Editing a minibinder against an Immunity MXAN-0049 domain protein

The surface covered by this binder consisted mostly of loops, with a patch of proline, tyrosine and small side chains beside a stretch rich in aspartate. It belonged to the Immunity MXAN-0049 protein domain-containing protein of an Ectothiorhodospiraceae bacterium.

Target sequence: MTYYVMNGEGVYPILVIEKEPRLPGGPWYHGHKLEITVPTPLEYVLEVEDEEPDSNIKMLNNSCAKPVMHNSLLEALQSAGVDNLELFPARVTNPNTGEVHEDYQAFNVLGLVSAADLENSTLMNESDSPTLLDTDFDGLVIDEEKTMGFRLFRLAENCSAIVVSEEVKMAIEERGIPGIVFYGPGEWSG

Starting binder, 64 residues in three helices: EDELMTREDLYEILRKFRYRIKRNDIKVKDLIDWVLENSGAEDYTDMTKDDFIVLFRVYFNRKR

Computed backbone of the complex, before any changes:
Amino acid sequence: MTYYVMNGEGVYPILVIEKEPRLPGGPWYHGHKLEITVPTPLEYVLEVEDEEPDSNIKMLNNSCAKPVMHNSLLEALQSAGVDNLELFPARVTNPNTGEVHEDYQAFNVLGLVSAADLENSTLMNESDSPTLLDTDFDGLVIDEEKTMGFRLFRLAENCSAIVVSEEVKMAIEERGIPGIVFYGPGEWSG
Amino acid sequence: EDELMTREDLYEILRKFRYRIKRNDIKVKDLIDWVLENSGAEDYTDMTKDDFIVLFRVYFNRKR
Repeated sequence: MTYYVMNGEGVYPILVIEKEPRLPGGPWYHGHKLEITVPTPLEYVLEVEDEEPDSNIKMLNNSCAKPVMHNSLLEALQSAGVDNLELFPARVTNPNTGEVHEDYQAFNVLGLVSAADLENSTLMNESDSPTLLDTDFDGLVIDEEKTMGFRLFRLAENCSAIVVSEEVKMAIEERGIPGIVFYGPGEWSG
Repeated sequence: EDELMTREDLYEILRKFRYRIKRNDIKVKDLIDWVLENSGAEDYTDMTKDDFIVLFRVYFNRKR
């Protein structure tokens, strides 16, 4: 079974902008349950380029401390059997127009999985500090034997990556969700 | 596991990412300011190593 890094690309404006809610407990990238009460809805303000229309808002924003996704992407994930997300209603505001989008969810992935095939992956840096856990990739390969049956997870070797199974990828593509990119074996650098 | 960032940790991280920083024409001050703004910390030494590293990496994906 092939696994892919999933990201939101090719659509502007970038969702993560001036403000996210300030909450204790750090960024939502560590793969474990949040130990705080999350006030909802979470309020996000877009960083929009001048003259960018709201029709270019990313369906998946995995480039802020508390990532968000559009409800249509969430529906596709759930239809493929993804059940390991903590979800919180989000409101995304365009500061140029004042328009508010209430069809987004902030999410926390429950599952930090050590599934990188380090022998077959291309690494970016010559050496890593012993105090750092993350690995830089210039061509990530997932070891299918290490995915532990997860259909969606954060990669323990580099938790900025959300990894999905081929079945999840197909479910997203079948629904025609725009602006979602999948990186196959050797294609992801991060 | 909840160890706070030190100046030595920052230097190690900057050395690890030096090619990415240079290739993307990133000002280190801007990167650190962004990390602090998105963590709510007043200084990077108030952040855990894990939280700092995560936001530091997220910065490189910020403009894709």

At the start, the binder's helix 3 made most of the contacts: Val54, Leu55 and Val58 lay against target Pro27, Tyr29, Cys64 and Ala65. Every structure and every effect on binding described here was computed, not measured. Each mutant was compared with the parent, the best design up to that point.

1. I53Y replaced a helix 3 isoleucine that grazed target Asp134. Predicted binding was essentially unaffected, and the parent stayed. The tyrosine hydrogen-bonded to the backbone of target Leu132 and rested on Leu133, but binder Lys16 lost its bond to the backbone of target Asp134, so gains and losses may have cancelled.

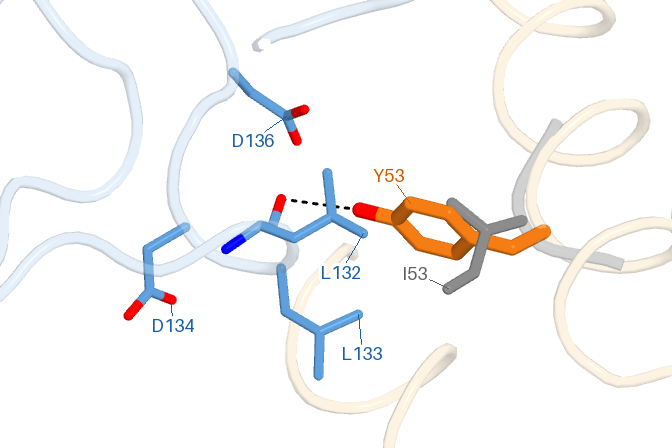
I53Y beside target Leu132, Leu133 and Asp134, with the old side chain gray, the new one orange and target residues blue. Here and below, any dashes link polar atoms that lie close in one sampled model; only those that persist from model to model count as bonds in the text.

2. R64Y changed the binder's last residue, whose backbone hydrogen-bonded to target Lys58. Given this edit, the model expected much the same binding, and it was not kept. The tyrosine lay against target Gly10 instead, apparently an even trade.

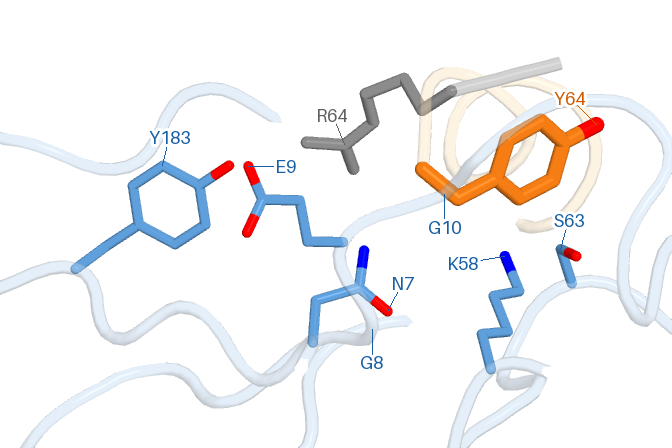
R64Y with target Glu9, Gly10 and Lys58.

3. Y19N altered a helix 1 tyrosine with no lasting target contact. It left an equally good binder in the prediction and was set aside. The asparagine found no partner either, which probably explained the indifference.

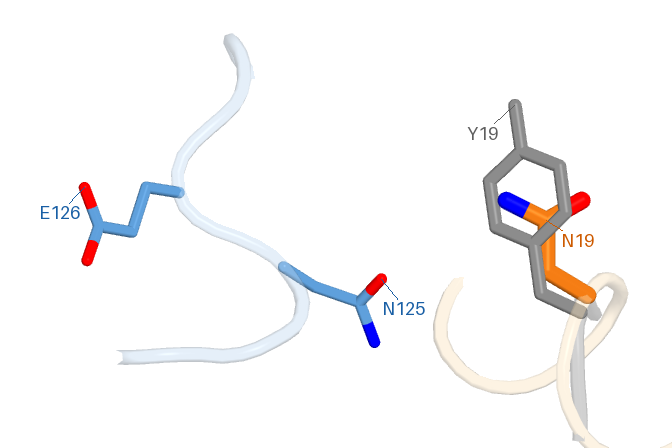
Y19N near target Asn125 and Glu126.

4. R18Y+E37D changed Arg18 in helix 1 and Glu37 in helix 2, neither in regular contact with the target. This mutant was expected to bind about as well as the parent, which was retained. Tyr18 stayed clear of the target and Asp37 only brushed target Arg22, suggesting that both side chains were peripheral.

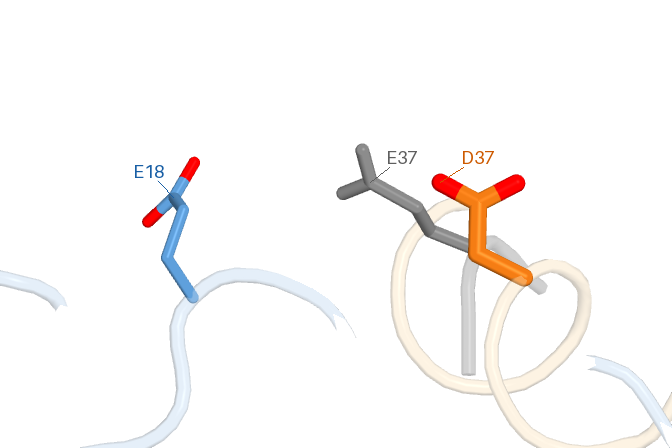
E37D with target Glu18.

5. K16R+Y19M+R20L+V54Q spanned helices 1 and 3. Binder Lys16 had bonded to the backbone of target Asp134, Tyr19 had been free, Arg20 had skimmed target Met124, Asp136 and Gly190, and Val54 had covered target Pro27 and Tyr29. With these edits made, the binder was predicted to bind worse, and they were dropped. The model could not place the mutant reliably. A polar glutamine on a nonpolar patch, or a lost positive charge near an aspartate, could have been responsible, but neither was isolated.

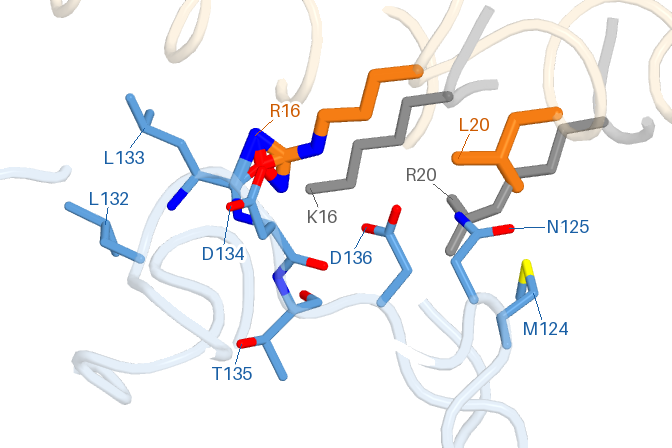
K16R and R20L with target Met124, Asp134 and Asp136.

6. N38Y enlarged a helix 2 asparagine that lightly touched target Glu20 and Ala65. It appeared inconsequential for predicted binding and was not adopted. The tyrosine leaned on both residues and hydrogen-bonded to target Glu20 and Lys66, while binder Lys16 lost its bond to target Asp134. Added contacts did not guarantee a better design.

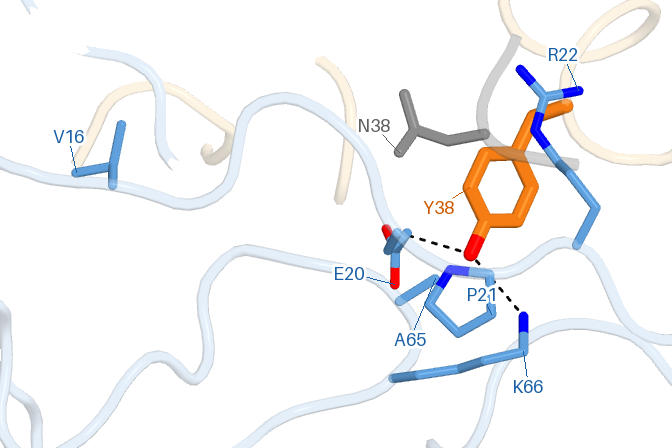
N38Y among target Glu20, Ala65 and Lys66.

7. Here R18H+R20H+A41E+L55P was examined. Binder Arg18 and the loop residue Ala41 had no stable contacts, Arg20 lay just within reach of the target, and Leu55 sat on target Pro27 and Ala65. Computed binding was diminished, and the parent stood. No dependable bound arrangement emerged. Proline lacks the backbone hydrogen that a helix needs, so L55P may have distorted helix 3, though the other edits could have contributed.

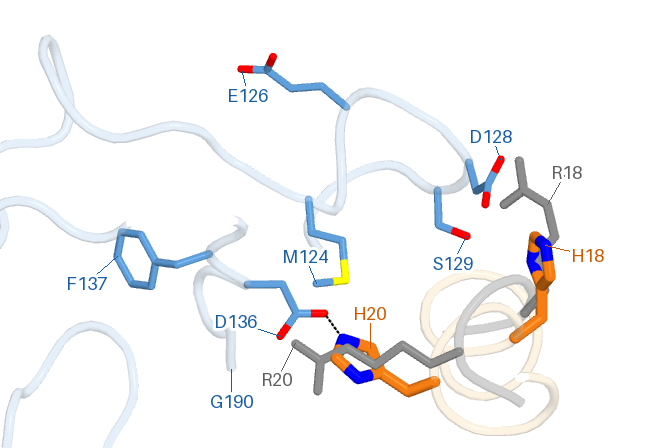
R20H and R18H with target Met124, Asp128 and Asp136.

8. F17H replaced a helix 1 phenylalanine that scarcely met target Asp136. Given this edit, the model expected improved binding, and the mutant became the parent. His17 hydrogen-bonded to target Asp134 and Asp136 and lay against the former. Histidine kept a flat ring but added nitrogens able to donate hydrogen bonds, which probably suited this acidic loop better.

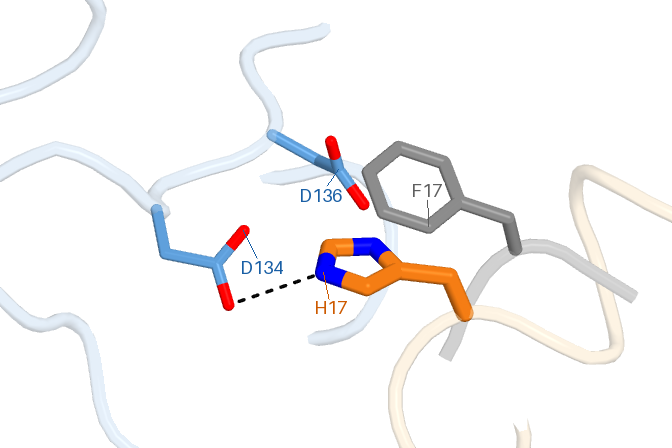
F17H with target Asp134 and Asp136.

9. H17Y+R20N+E37Q+F60Y replaced that histidine along with Arg20, which now formed a salt bridge with target Asp136 and contacted Met124 and Gly190. The backbone of binder Glu37 had bonded to target Arg22, and Phe60 in helix 3 had grazed target Asp136. The edits left a far weaker predicted binder and were discarded. Its placement was too uncertain to read contacts from, but changing His17 and Arg20 together plausibly loosened the hold on the acidic loop.

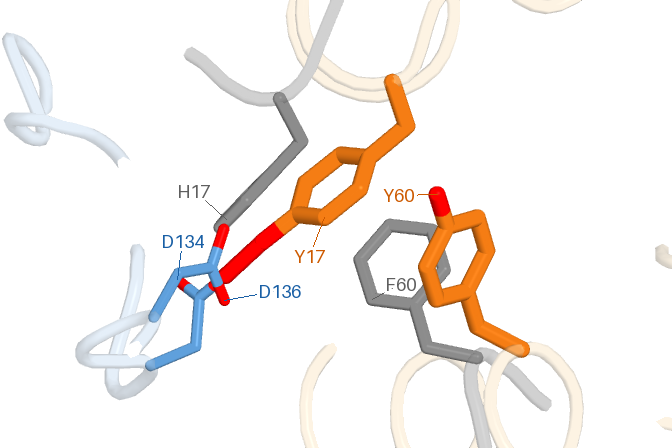
H17Y and F60Y with target Asp134 and Asp136.

10. G40P changed a glycine in the loop after helix 2 that just reached target Arg22. This mutant was expected to bind more avidly than the parent and took its place. Pro40 settled against target Pro24 and Gly25, and the backbones of binder Leu36 and Ser39 bonded to target Arg22, although binder Arg20 lost some contacts. Proline may have both added nonpolar surface and stiffened the loop in a useful shape.

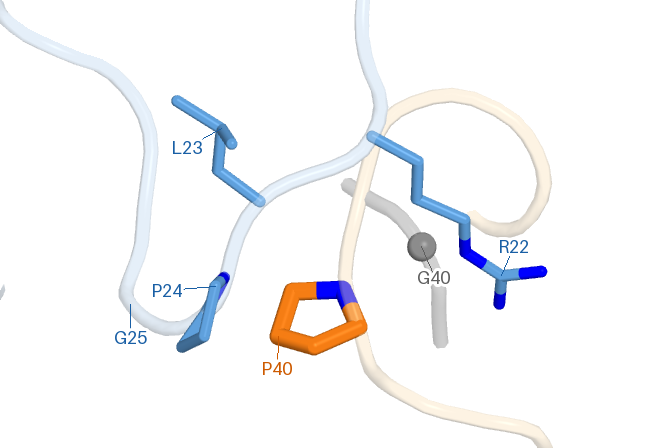
G40P alongside target Arg22, Pro24 and Gly25.

11. R20E+I53L changed binder Arg20, salt-bridged to target Asp136, and binder Ile53, which now rested on target Leu133 and Asp134. With both edits made, the binder was predicted to bind far worse, so the parent remained. Glu20 touched target Met124 but made no salt bridge, and Leu53 hardly reached target Asp134. Repulsion between neighbouring carboxylates was the likeliest cause, though poorer packing at position 53 could not be excluded.

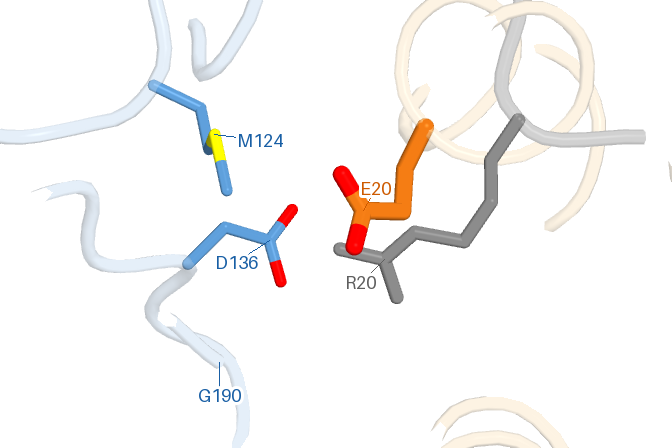
R20E with target Met124, Asp136 and Gly190.

12. D50W replaced a helix 3 aspartate lying against target Leu133. It appeared detrimental to modelled binding and was rejected. The tryptophan spread over target Tyr29, His30, Leu133 and Cys159, but binder Ile53 lost target Leu133 and binder Leu36 lost its bond to target Arg22. The bulky ring may have disturbed the surrounding fit, although the contacts did not clearly explain the result.

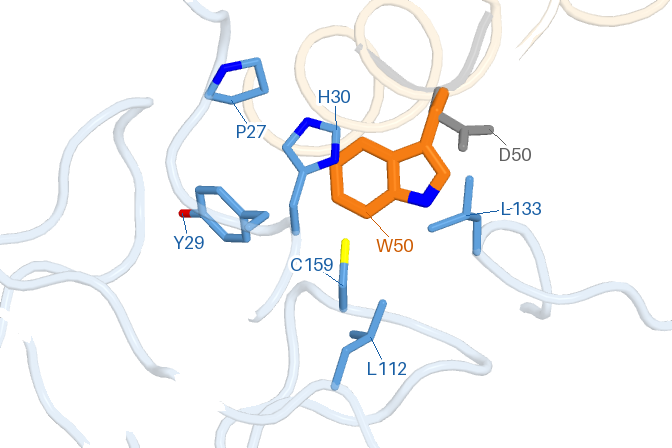
D50W among target Tyr29, His30, Leu133 and Cys159.

13. Here Y19K+R57L was examined. Binder Tyr19 had come to rest on target Glu126, and Arg57 in helix 3 formed salt bridges with target Asp134 and Asp136. Predicted binding was enhanced, and both edits were carried forward. The binder shifted: Lys19 met target Met124, Leu57 met target Asn158, and binder His17 and Arg20 gained packing on target Asp136 and Met124, respectively. Perhaps Arg57 was dispensable because helix 1 already engaged those aspartates, but neither edit could be credited alone.

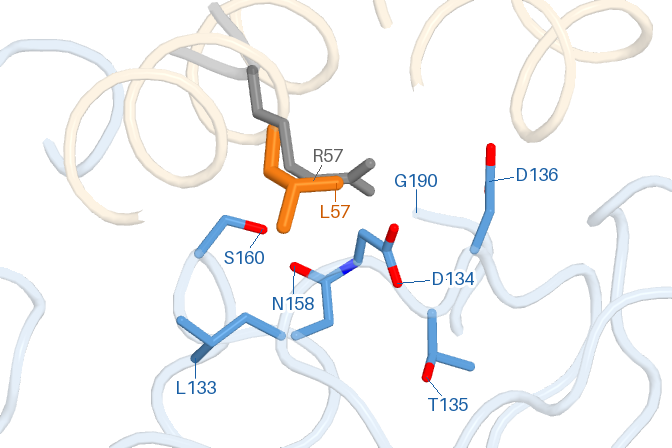
R57L with target Asp134, Asp136 and Asn158.

14. K16R+V35I+N38S+R62K involved all three helices. Binder Lys16 had a salt bridge to target Asp134 and a backbone bond to Glu126. In helix 2, Val35 was free and Asn38 skimmed target Glu20 and Ala65, while Arg62 in helix 3 lay on target Ser63. Given these edits, the model expected improved binding, and all were kept. Arg16 formed salt bridges with target Asp128 and Asp134, whereas contacts at the other edited positions changed little. Arginine's broad charged group offered a plausible explanation, although K16R was never tested alone and had also been part of the unfavorable mutant 5.

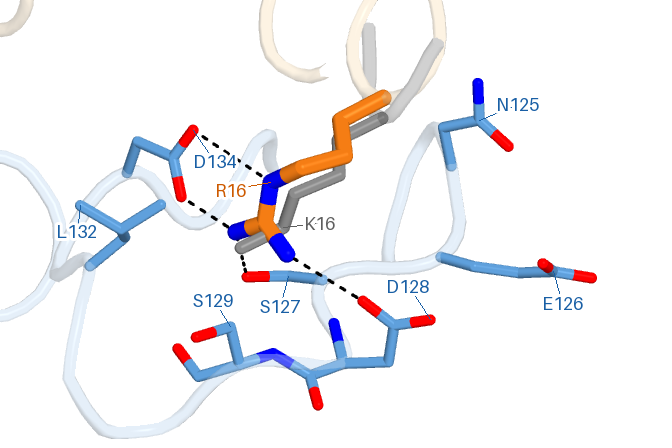
K16R with target Glu126, Asp128 and Asp134.

15. R23K changed a helix 1 arginine that lay against target Met124 and paired with Asp138. It left a binder predicted to be about as good, and the parent was kept. Lys23 preserved the salt bridge without the methionine contact, suggesting that this packing mattered little.

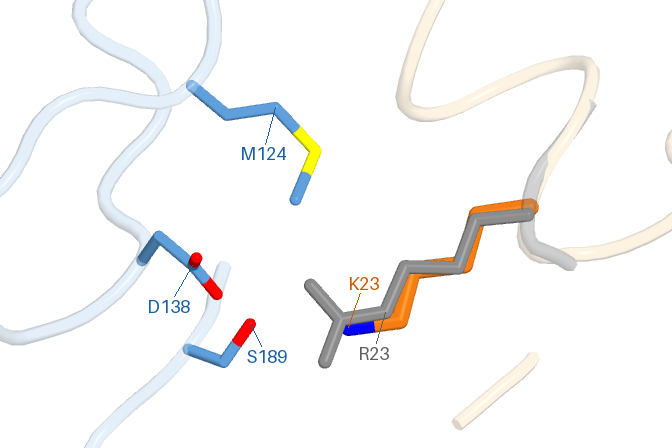
R23K with target Met124, Asp138 and Ser189.

The best design was mutant 14, which carried K16R+F17H+Y19K+V35I+N38S+G40P+R57L+R62K. It was predicted to bind far better than the starting binder, with a confidently modelled interface.

Final sequence: EDELMTREDLYEILRRHRKRIKRNDIKVKDLIDWILESSPAEDYTDMTKDDFIVLFLVYFNKKR

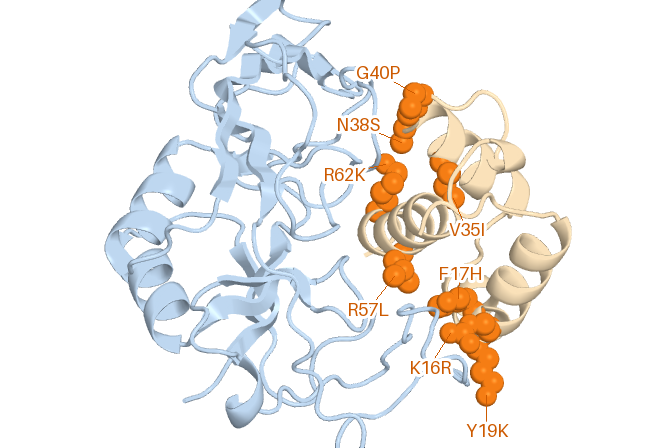
The final complex, with the target pale blue, the binder pale orange and side chains that differ from the start as orange spheres.

The predictions favored a binder whose helix 1 offered positive charges and hydrogen-bond donors to target Asp128, Asp134, Asp136 and Asp138. That meant arginine at positions 15, 16 and 20, histidine at 17, and arginine or lysine at 23. On helix 3, the favored design kept nonpolar Val54, Leu55 and Val58 over the patch around target Pro27 and Tyr29, with binder Asp51 bonded to target His30 and binder Leu57 against target Asp134 and Asn158. Proline was preferred to glycine at loop position 40.

The predictions argued against tryptophan at position 50 and against replacing binder Arg20, since every mutant lacking it fared worse, though always alongside other edits. With the same caveat, they discouraged tyrosine at 17, glutamine at 54 and proline at 55. Tyrosines at 38, 53 or 64 made new contacts without a predicted gain, so matching the target's local chemistry seemed to count for more than adding bulk.